Student: The target is small ribosomal subunit protein eS27 from Candidatus Bathyarchaeota archaeon, possibly just one domain of it. The binder is an antibody Fv, a heavy-chain and a light-chain variable domain.
Target sequence: MSEWNKLIPKPKSNFLRVRCRKCNNEQDIFGSPVNKVTCNVCGALLAEPSGGKAKLRDSDVQAVLE
Starting design: VH: QVQLQESGPGLVKPSETLSLTCTVSGGSSSISRSNWGWIRQPPGKGLEWIGSIYNARRTYYNPSLKSRVTISVDTSKNQFSLKMNSMTAADTAVYYCARIELYTDDLTSDTMSPFFAYWGQGTLVTVSS VL: QSALTQPPSVSGAPGQRVAISCTGSSANIGATGYVHWYQQLPRTAPKLLIYGNDVRSSGVPDRFSGSQSGTSASLVITGLQPEDEADYFCQSEDVSLEALVFGTGTKVTVL

Here is the predicted structure of the unmutated complex.
């Protein structure tokens, strides 16, 4: 039952558009980061690797890029 | 900040087609690399999702409305649109356009939850002869 | 037949705590695990209040908090203020209906 695929597209790319929660800057990030990813404008931590996962920090996903 | 503004006729005759446009301004993303939705609210009642368009390509519609709804994007005008055929009195509502964002706490998850981050002011559409 | 049920109204005096439930099922909240909340002030458009169960949208005071457990979610307002008088809607996905679904809505009245 992959019911979520009927409501949002599955990503074909590991690239995401995110919005920084601190300054509202939007930037593209790789969805499987090997290092910490920071906001290009304010330096806030947007994402980081954690235990084989990639955790969002001070950011929100706006779109999955194709 | 992204801003959304609905436009279109406020009065539609029964059986005719509603055509609404949402003009998007602000924000740094092109409209074709973002996600958009339409929601309606009958006067004094709750909210109903009409449909969504992702990346100007993938459309998803409320199954109760799917046979008569079309959502499309015009990137040259920075607009997306709702077309709804065969209008009846039951379709009288305030219609909202919105920007969709996706929630997850783990980027490796293949499940992301859509929410409506920014809303237009809404436009009342009355269906009356 | 709403997929997400909320009490029609709740009320409290200024400074009090009110809670708004959002009751779903295994087909929606229980399947996705995420609930979002919107505030609708009188005669205005809805505005994002809380997303991802407990993340406050920009500018939302910390007296608003959210939680999710099992097939249900809750929005709590502590220190209730007159400006909190509004309608509140939860929202999730429902895999059985194949739709995004909103709760039935709750009117908060400040006494």
């Amino acid at each position: 039952m992959s019911e979520w695929n009927k409501l949002i597209p599955k990503p074909k790319s590991n690239f995401l558009r995110v919005r920084c929660r601190k300054c509202n800057n939007e930037q593209d990030i790789f969805g499987s980061p090997v290092n910490k990813v920071t906001c290009n404008v304010c330096g806030a931590l947007l994402a980081e690797p954690s235990g084989g996962k990639a955790k969002l920090r001070d950011s929100d996903v706006q779109a999955v890029l194709e | 900040q992204v801003q959304l503004q609905e436009s279109g006729p406020g009065l539609v005759k029964p059986s005719e087609t509603l055509s609404l446009t949402c003009t998007v301004s602000g924000g740094s993303s092109s409209i074709s690399r973002s996600n958009w939705g339409w929601i309606r609210q009958p006067p004094g009642k709750g909210l109903e999702w009409i449909g969504s368009i992702y990346n100007a390509r993938r459309t998803y519609y409320n199954p109760s409305l799917k046979s008569r709804v079309t959502i499309s994007v015009d990137t040259s005008k920075n607009q997306f649109s709702l077309k709804m055929n065969s209008m009846t009195a039951a379709d009288t509502a305030v219609y909202y356009c919105a920007r969709i964002e996706l929630y997850t706490d783990d980027l490796t998850s293949d499940t992301m939850s859509p929410f409506f981050a920014y809303w237009g002011q809404g436009t009342l559409v009355t269906v009356s002869s | 037949q709403s997929a997400l049920t909320q009490p029609p109204s709740v009320s409290g005096a200024p400074g009090q705590r009110v809670a708004i439930s959002c009751t779903g099922s295994s087909a929606n909240i229980g399947a996705t695990g995420y609930v979002h909340w919107y505030q609708q002030l009188p005669r205005t458009a809805p505005k994002l209040l809380i997303y991802g169960n407990d993340v406050r949208s920009s500018g939302v005071p910390d007296r608003f908090s959210g939680s999710q457990s099992g097939t249900s979610a809750s929005l709590v307002i502590t220190g209730l203020q007159p400006e909190d008088e509004a309608d509140y809607f939860c929202q999730s996905e429902d895999v059985s209906l194949e739709a995004l679904v909103f709760g039935t809505g709750t009117k908060v009245t400040v006494l």
Where does the binder sit?

Tutor: Mostly its heavy-chain loops cover the target's N-terminal stretch, around Trp4 to Pro9, and its C-terminal strand, Asp60 to Val64. They also reach the charged strand residues Arg17, Arg19 and Glu26, and the loop from Lys53 to Leu56. The light-chain adds contacts near target Trp4, Leu7 and Asp60. Residues are numbered sequentially along each chain. Structures and binding effects alike are computed here; none has been measured.

Student: Imagine a candidate that differs from the starting design only by phenylalanine in place of heavy-chain Tyr54, in CDR-H2. How would its affinity for the target compare?

Tutor: Comparable predicted affinity, roughly unchanged, so Tyr54 stays. Tyr54 hydrogen-bonds to the backbone of target Leu7 and lies against Ile8 and Pro9. Phenylalanine keeps only the Pro9 contact. The lost hydrogen bond probably adds little, perhaps because the aromatic ring still covers the proline.

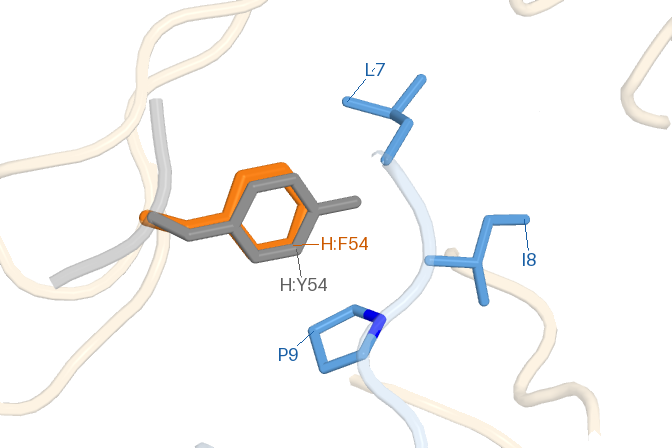
Phenylalanine in place of heavy-chain Tyr54, near target Leu7, Ile8 and Pro9; the old side chain is gray, the new one orange and the target blue. Each close-up shows one of several predicted models, with close polar atoms joined by dashes; a bond that most other predictions lack is treated as absent in the text.

Student: If aspartate in place of heavy-chain Arg57, also in CDR-H2, were the only difference from the working design, would binding remain the same?

Tutor: Yes, it is predicted to remain about the same, and the working design keeps Arg57. That arginine forms a salt bridge with target Glu66, whereas aspartate puts a second negative charge near it. Reversing the charge should hurt if this pair mattered much, so the salt bridge is probably worth little here.

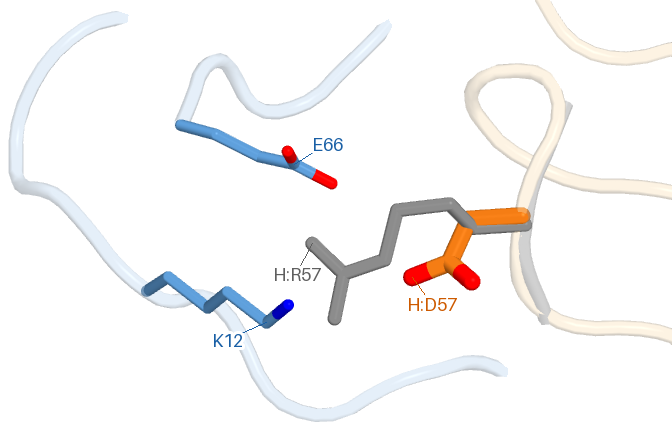
Aspartate in place of heavy-chain Arg57, near target Lys12 and Glu66.

Student: Is the candidate with isoleucine in place of heavy-chain Leu102, in CDR-H3, an improvement over the working design?

Tutor: No, it's a predicted step backward, and Leu102 stays. Leu102 rests against target Val61 and pairs with it backbone to backbone. The isoleucine could not be placed with confidence, so its contacts can't be read. The two side chains match in size and polarity, so the likely culprit is isoleucine's different branching.

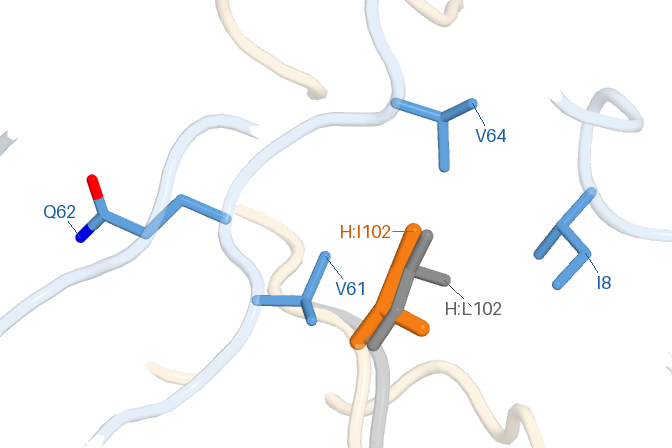
Isoleucine in place of heavy-chain Leu102, near target Ile8, Val61, Gln62 and Val64.

Student: Now the light-chain. Take a candidate whose one substitution is isoleucine in place of Thr32, in CDR-L1. How would its affinity compare?

Tutor: About the same, by prediction, so Thr32 is retained. The threonine lies against target Trp4; the isoleucine holds no lasting contact with the target. A greasier side chain gains nothing if it doesn't settle on the tryptophan, and losing the threonine's contact seems to cost little.

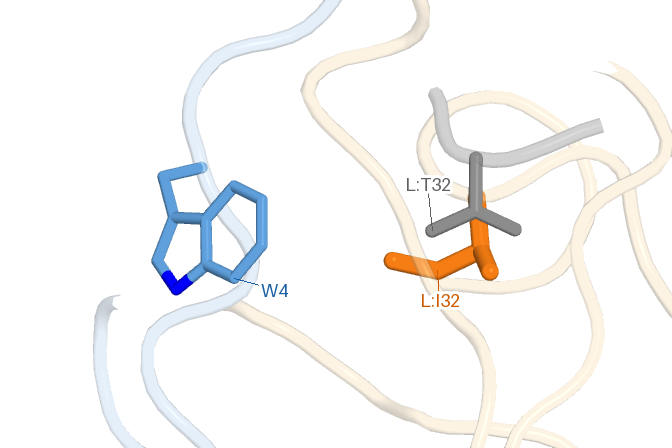
Isoleucine in place of light-chain Thr32, near target Trp4.

Student: Back in CDR-H2, if phenylalanine in place of heavy-chain Tyr60 were the only change, would binding remain the same?

Tutor: Yes, predicted binding stays roughly level, and Tyr60 remains. Both side chains cover target Lys6, Leu7, Ile8 and Pro9. The aromatic ring probably does the work, since the tyrosine makes no hydrogen bond to the target in this version of the design.

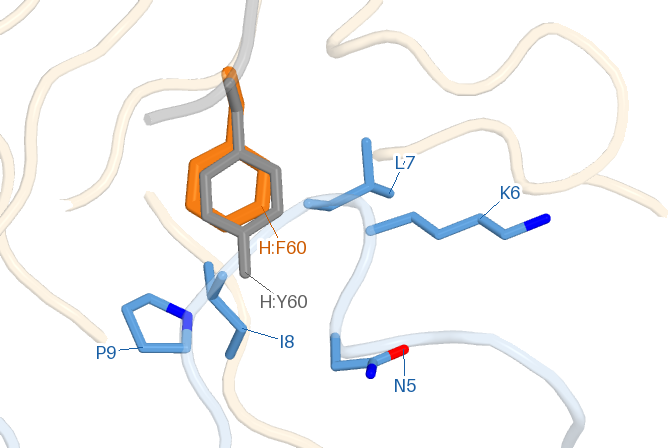
Phenylalanine in place of heavy-chain Tyr60, near target Asn5, Lys6, Leu7, Ile8 and Pro9.

Student: Is glutamate in place of heavy-chain Arg57 an improvement over the working design?

Tutor: No, it's predicted to be on par, and Arg57 is kept again. The salt bridge to target Glu66 disappears, and the glutamate finds no stable partner. With aspartate also neutral here, the position looks tolerant of charge, probably because its contact with the target contributes little.

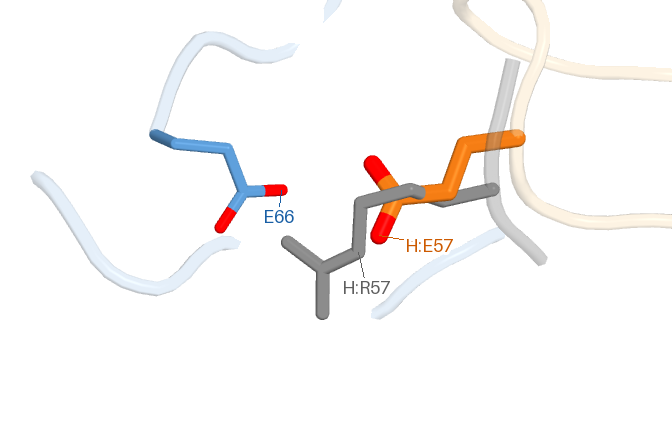
Glutamate in place of heavy-chain Arg57, near target Glu66.

Student: Consider glutamate in place of heavy-chain Asp105, in CDR-H3. How would that candidate's affinity compare with the working design's?

Tutor: Roughly unchanged, according to the prediction, so Asp105 stays. The aspartate only grazes target Leu56, while the glutamate's backbone hydrogen-bonds with the backbone of Leu56. Elsewhere, heavy-chain Glu101 loses its hydrogen bond to target Gln62, and Leu107 no longer touches Leu56. These gains and losses may offset one another.

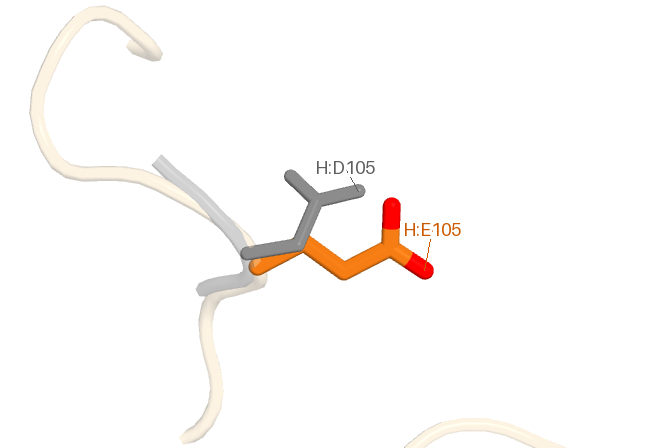
Glutamate in place of heavy-chain Asp105, with no target residue close enough to be drawn.

Student: Suppose tyrosine in place of heavy-chain Thr111, in CDR-H3, is the only substitution. Would binding remain the same?

Tutor: Yes, it is expected to remain about the same, and Thr111 is retained. The threonine touches target Trp4; the larger tyrosine rests against Asn5 instead. Meanwhile heavy-chain Leu107 loses its contact with target Gly31 and its backbone pairing with Ala54. The added ring seems to trade contacts rather than add to them.

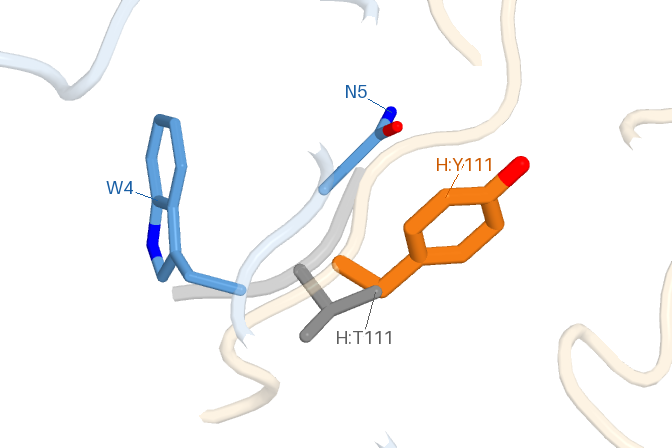
Tyrosine in place of heavy-chain Thr111, near target Trp4 and Asn5.

Student: Is the candidate with leucine in place of heavy-chain Ala117, near the end of CDR-H3, an improvement?

Tutor: Yes, a large predicted improvement, so Leu117 joins the working design. Ala117 has no lasting contact with the target, whereas the leucine lies against target Arg19. Nearby, heavy-chain Ser34 gains a hydrogen bond to target Gln62, and Glu101 now touches Arg19 but loses its own bond to Gln62. The larger apolar side chain probably fills space the alanine left open.

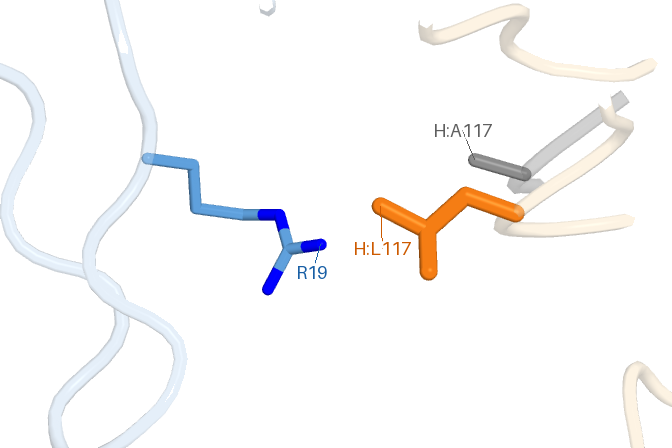
Leucine in place of heavy-chain Ala117, near target Arg19.

Student: With Leu117 in place, imagine adding only aspartate in place of heavy-chain Glu101, in CDR-H3. How would the affinity compare?

Tutor: Higher predicted affinity than the working design, so Asp101 is carried forward too. Glu101 forms a salt bridge with target Arg19 and touches Gln62, but it also sits near the like-charged Asp60. The aspartate keeps the salt bridge, touches Val61 and is no longer listed close to Asp60. A shorter acid probably keeps the attraction with less of the repulsion.

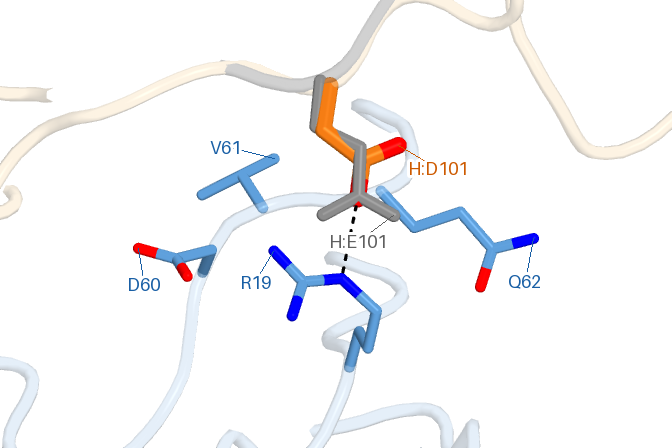
Aspartate in place of heavy-chain Glu101, near target Arg19, Asp60, Val61 and Gln62.

Student: If tyrosine in place of heavy-chain Ser34, in CDR-H1, were the only difference from this new working design, would binding remain the same?

Tutor: No, it is predicted to decrease, and by a lot, so Ser34 stays. The serine hydrogen-bonds to target Gln62. The tyrosine touches Gln62 and Glu26 and hydrogen-bonds to Glu26, yet heavy-chain Arg99 loses its salt bridge with that same glutamate. The tyrosine's bulk probably disturbs a close-fitting spot that suits a small side chain.

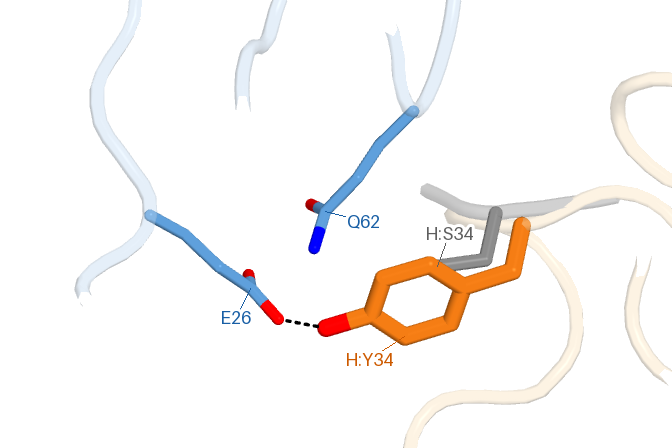
Tyrosine in place of heavy-chain Ser34, near target Glu26 and Gln62.

Student: Is tryptophan in place of heavy-chain Asp110, in CDR-H3, an improvement over the working design?

Tutor: No, the prediction has it as a step backward, and Asp110 is kept. The aspartate lies against target Trp4; the tryptophan covers both Trp4 and Pro11. Elsewhere, heavy-chain Asn55 loses its hydrogen bond to the backbone of target Val64, and Thr108 its contact with Lys53. Those losses may contribute, but the contacts don't clearly explain the drop.

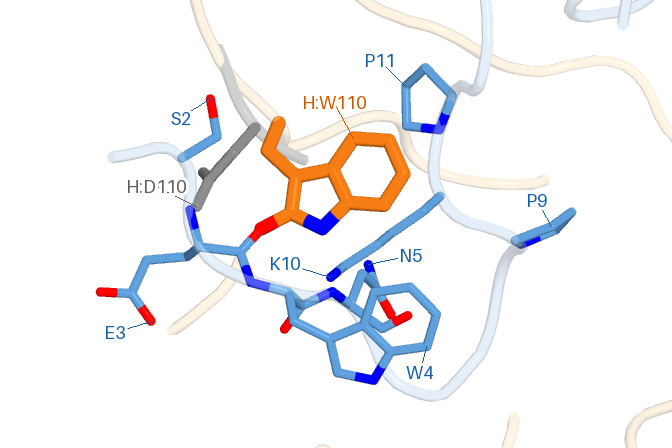
Tryptophan in place of heavy-chain Asp110, near target Ser2, Glu3, Trp4, Asn5, Pro9, Lys10 and Pro11.

Student: Next, glutamine in place of heavy-chain Phe115, in CDR-H3. How would that candidate's affinity compare?

Tutor: Far lower predicted affinity, so Phe115 remains. The phenylalanine rests against target Asp60, whereas the glutamine only just reaches Arg19. Heavy-chain Tyr60 also loses a hydrogen bond to the backbone of target Ile8, and Met112 loses its contacts with Asn5 and Ile8. A smaller, polar side chain probably can't replace the large aromatic one.

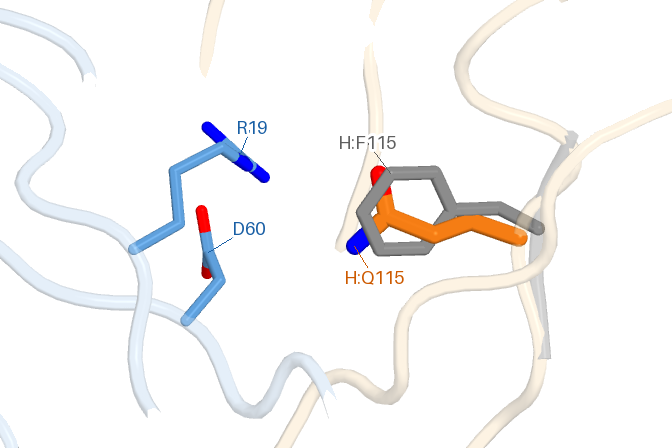
Glutamine in place of heavy-chain Phe115, near target Arg19 and Asp60.

Student: If tyrosine in place of heavy-chain Arg58, in CDR-H2, were the only change, would binding remain the same?

Tutor: No, it is predicted to increase, so Tyr58 joins Leu117 and Asp101 in the working design. Arg58 lies against target Pro9. The tyrosine keeps that contact, and also touches and hydrogen-bonds to Glu66. An aromatic side chain that can also hydrogen-bond probably suits a proline beside an acid.

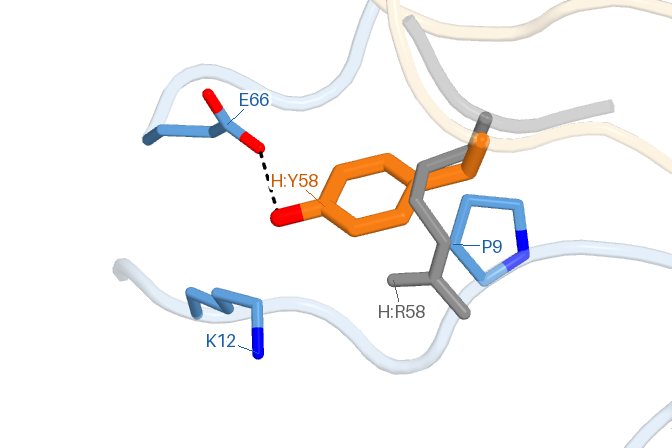
Tyrosine in place of heavy-chain Arg58, near target Pro9, Lys12 and Glu66.

Student: Is asparagine in place of heavy-chain Ser28, in CDR-H1, an improvement over that design?

Tutor: No, it's predicted to be on par, and Ser28 stays. Serine and asparagine alike make only marginal contact with target Glu26. Heavy-chain Arg33 gains a salt bridge with Glu26, while Ser29 loses its hydrogen bond to target Gln62. One small polar side chain replaces another at the edge of the contact, so little change is plausible.

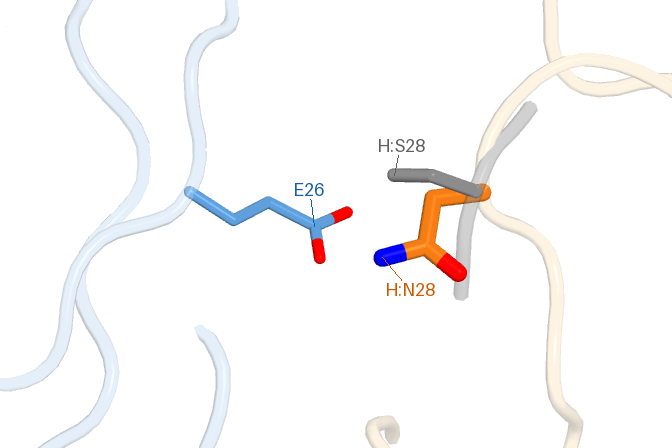
Asparagine in place of heavy-chain Ser28, near target Glu26.

Student: Which design ends up best?

Tutor: The one carrying three heavy-chain substitutions: leucine in place of Ala117, aspartate in place of Glu101 and tyrosine in place of Arg58. Its predicted affinity is far higher than the starting design's.
Final design: VH: QVQLQESGPGLVKPSETLSLTCTVSGGSSSISRSNWGWIRQPPGKGLEWIGSIYNARYTYYNPSLKSRVTISVDTSKNQFSLKMNSMTAADTAVYYCARIDLYTDDLTSDTMSPFFLYWGQGTLVTVSS VL: QSALTQPPSVSGAPGQRVAISCTGSSANIGATGYVHWYQQLPRTAPKLLIYGNDVRSSGVPDRFSGSQSGTSASLVITGLQPEDEADYFCQSEDVSLEALVFGTGTKVTVL

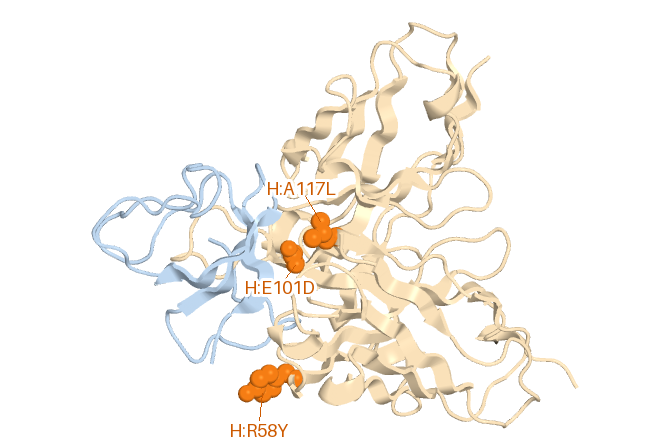
The whole final complex, with the target in pale blue, the binder in pale orange and the substituted side chains as orange spheres.

Student: So what does this target want from a binder?

Tutor: The predictions favor a heavy-chain CDR-H3 that fits closely against the target's strands. Position 117 wants an apolar side chain larger than alanine, next to target Arg19. Position 101 wants a short acid, which pairs with Arg19 and probably avoids crowding Asp60. Position 102 favors leucine over isoleucine against Val61, and position 115 favors a large aromatic over glutamine near Asp60.

In CDR-H2, tyrosine at 58 suits Pro9 and Glu66. Aromatic side chains at 54 and 60 cover the Leu7 to Pro9 stretch, and phenylalanine served about as well at both when tried in the starting design. Tyr60 later gains a hydrogen bond to the backbone of Ile8, and phenylalanine was not retested after that.

In CDR-H1, position 34 favors small serine, beside Gln62, over bulky tyrosine.

Student: And what should a designer avoid?

Tutor: The predictions advise against bulk at 34, tryptophan at 110, and swapping out Leu102 or Phe115 for the alternatives tried. They also caution against counting contacts: the tyrosine at 34 and the tryptophan at 110 both touch more of the target, yet both are predicted to weaken binding. Heavy-chain positions 28, 57, 105 and 111, and light-chain 32, look tolerant of the substitutions tried, so they offer less to gain. Even the salt bridge from Arg57 to Glu66 appears dispensable, while the one from position 101 to Arg19 is present in every design that improved.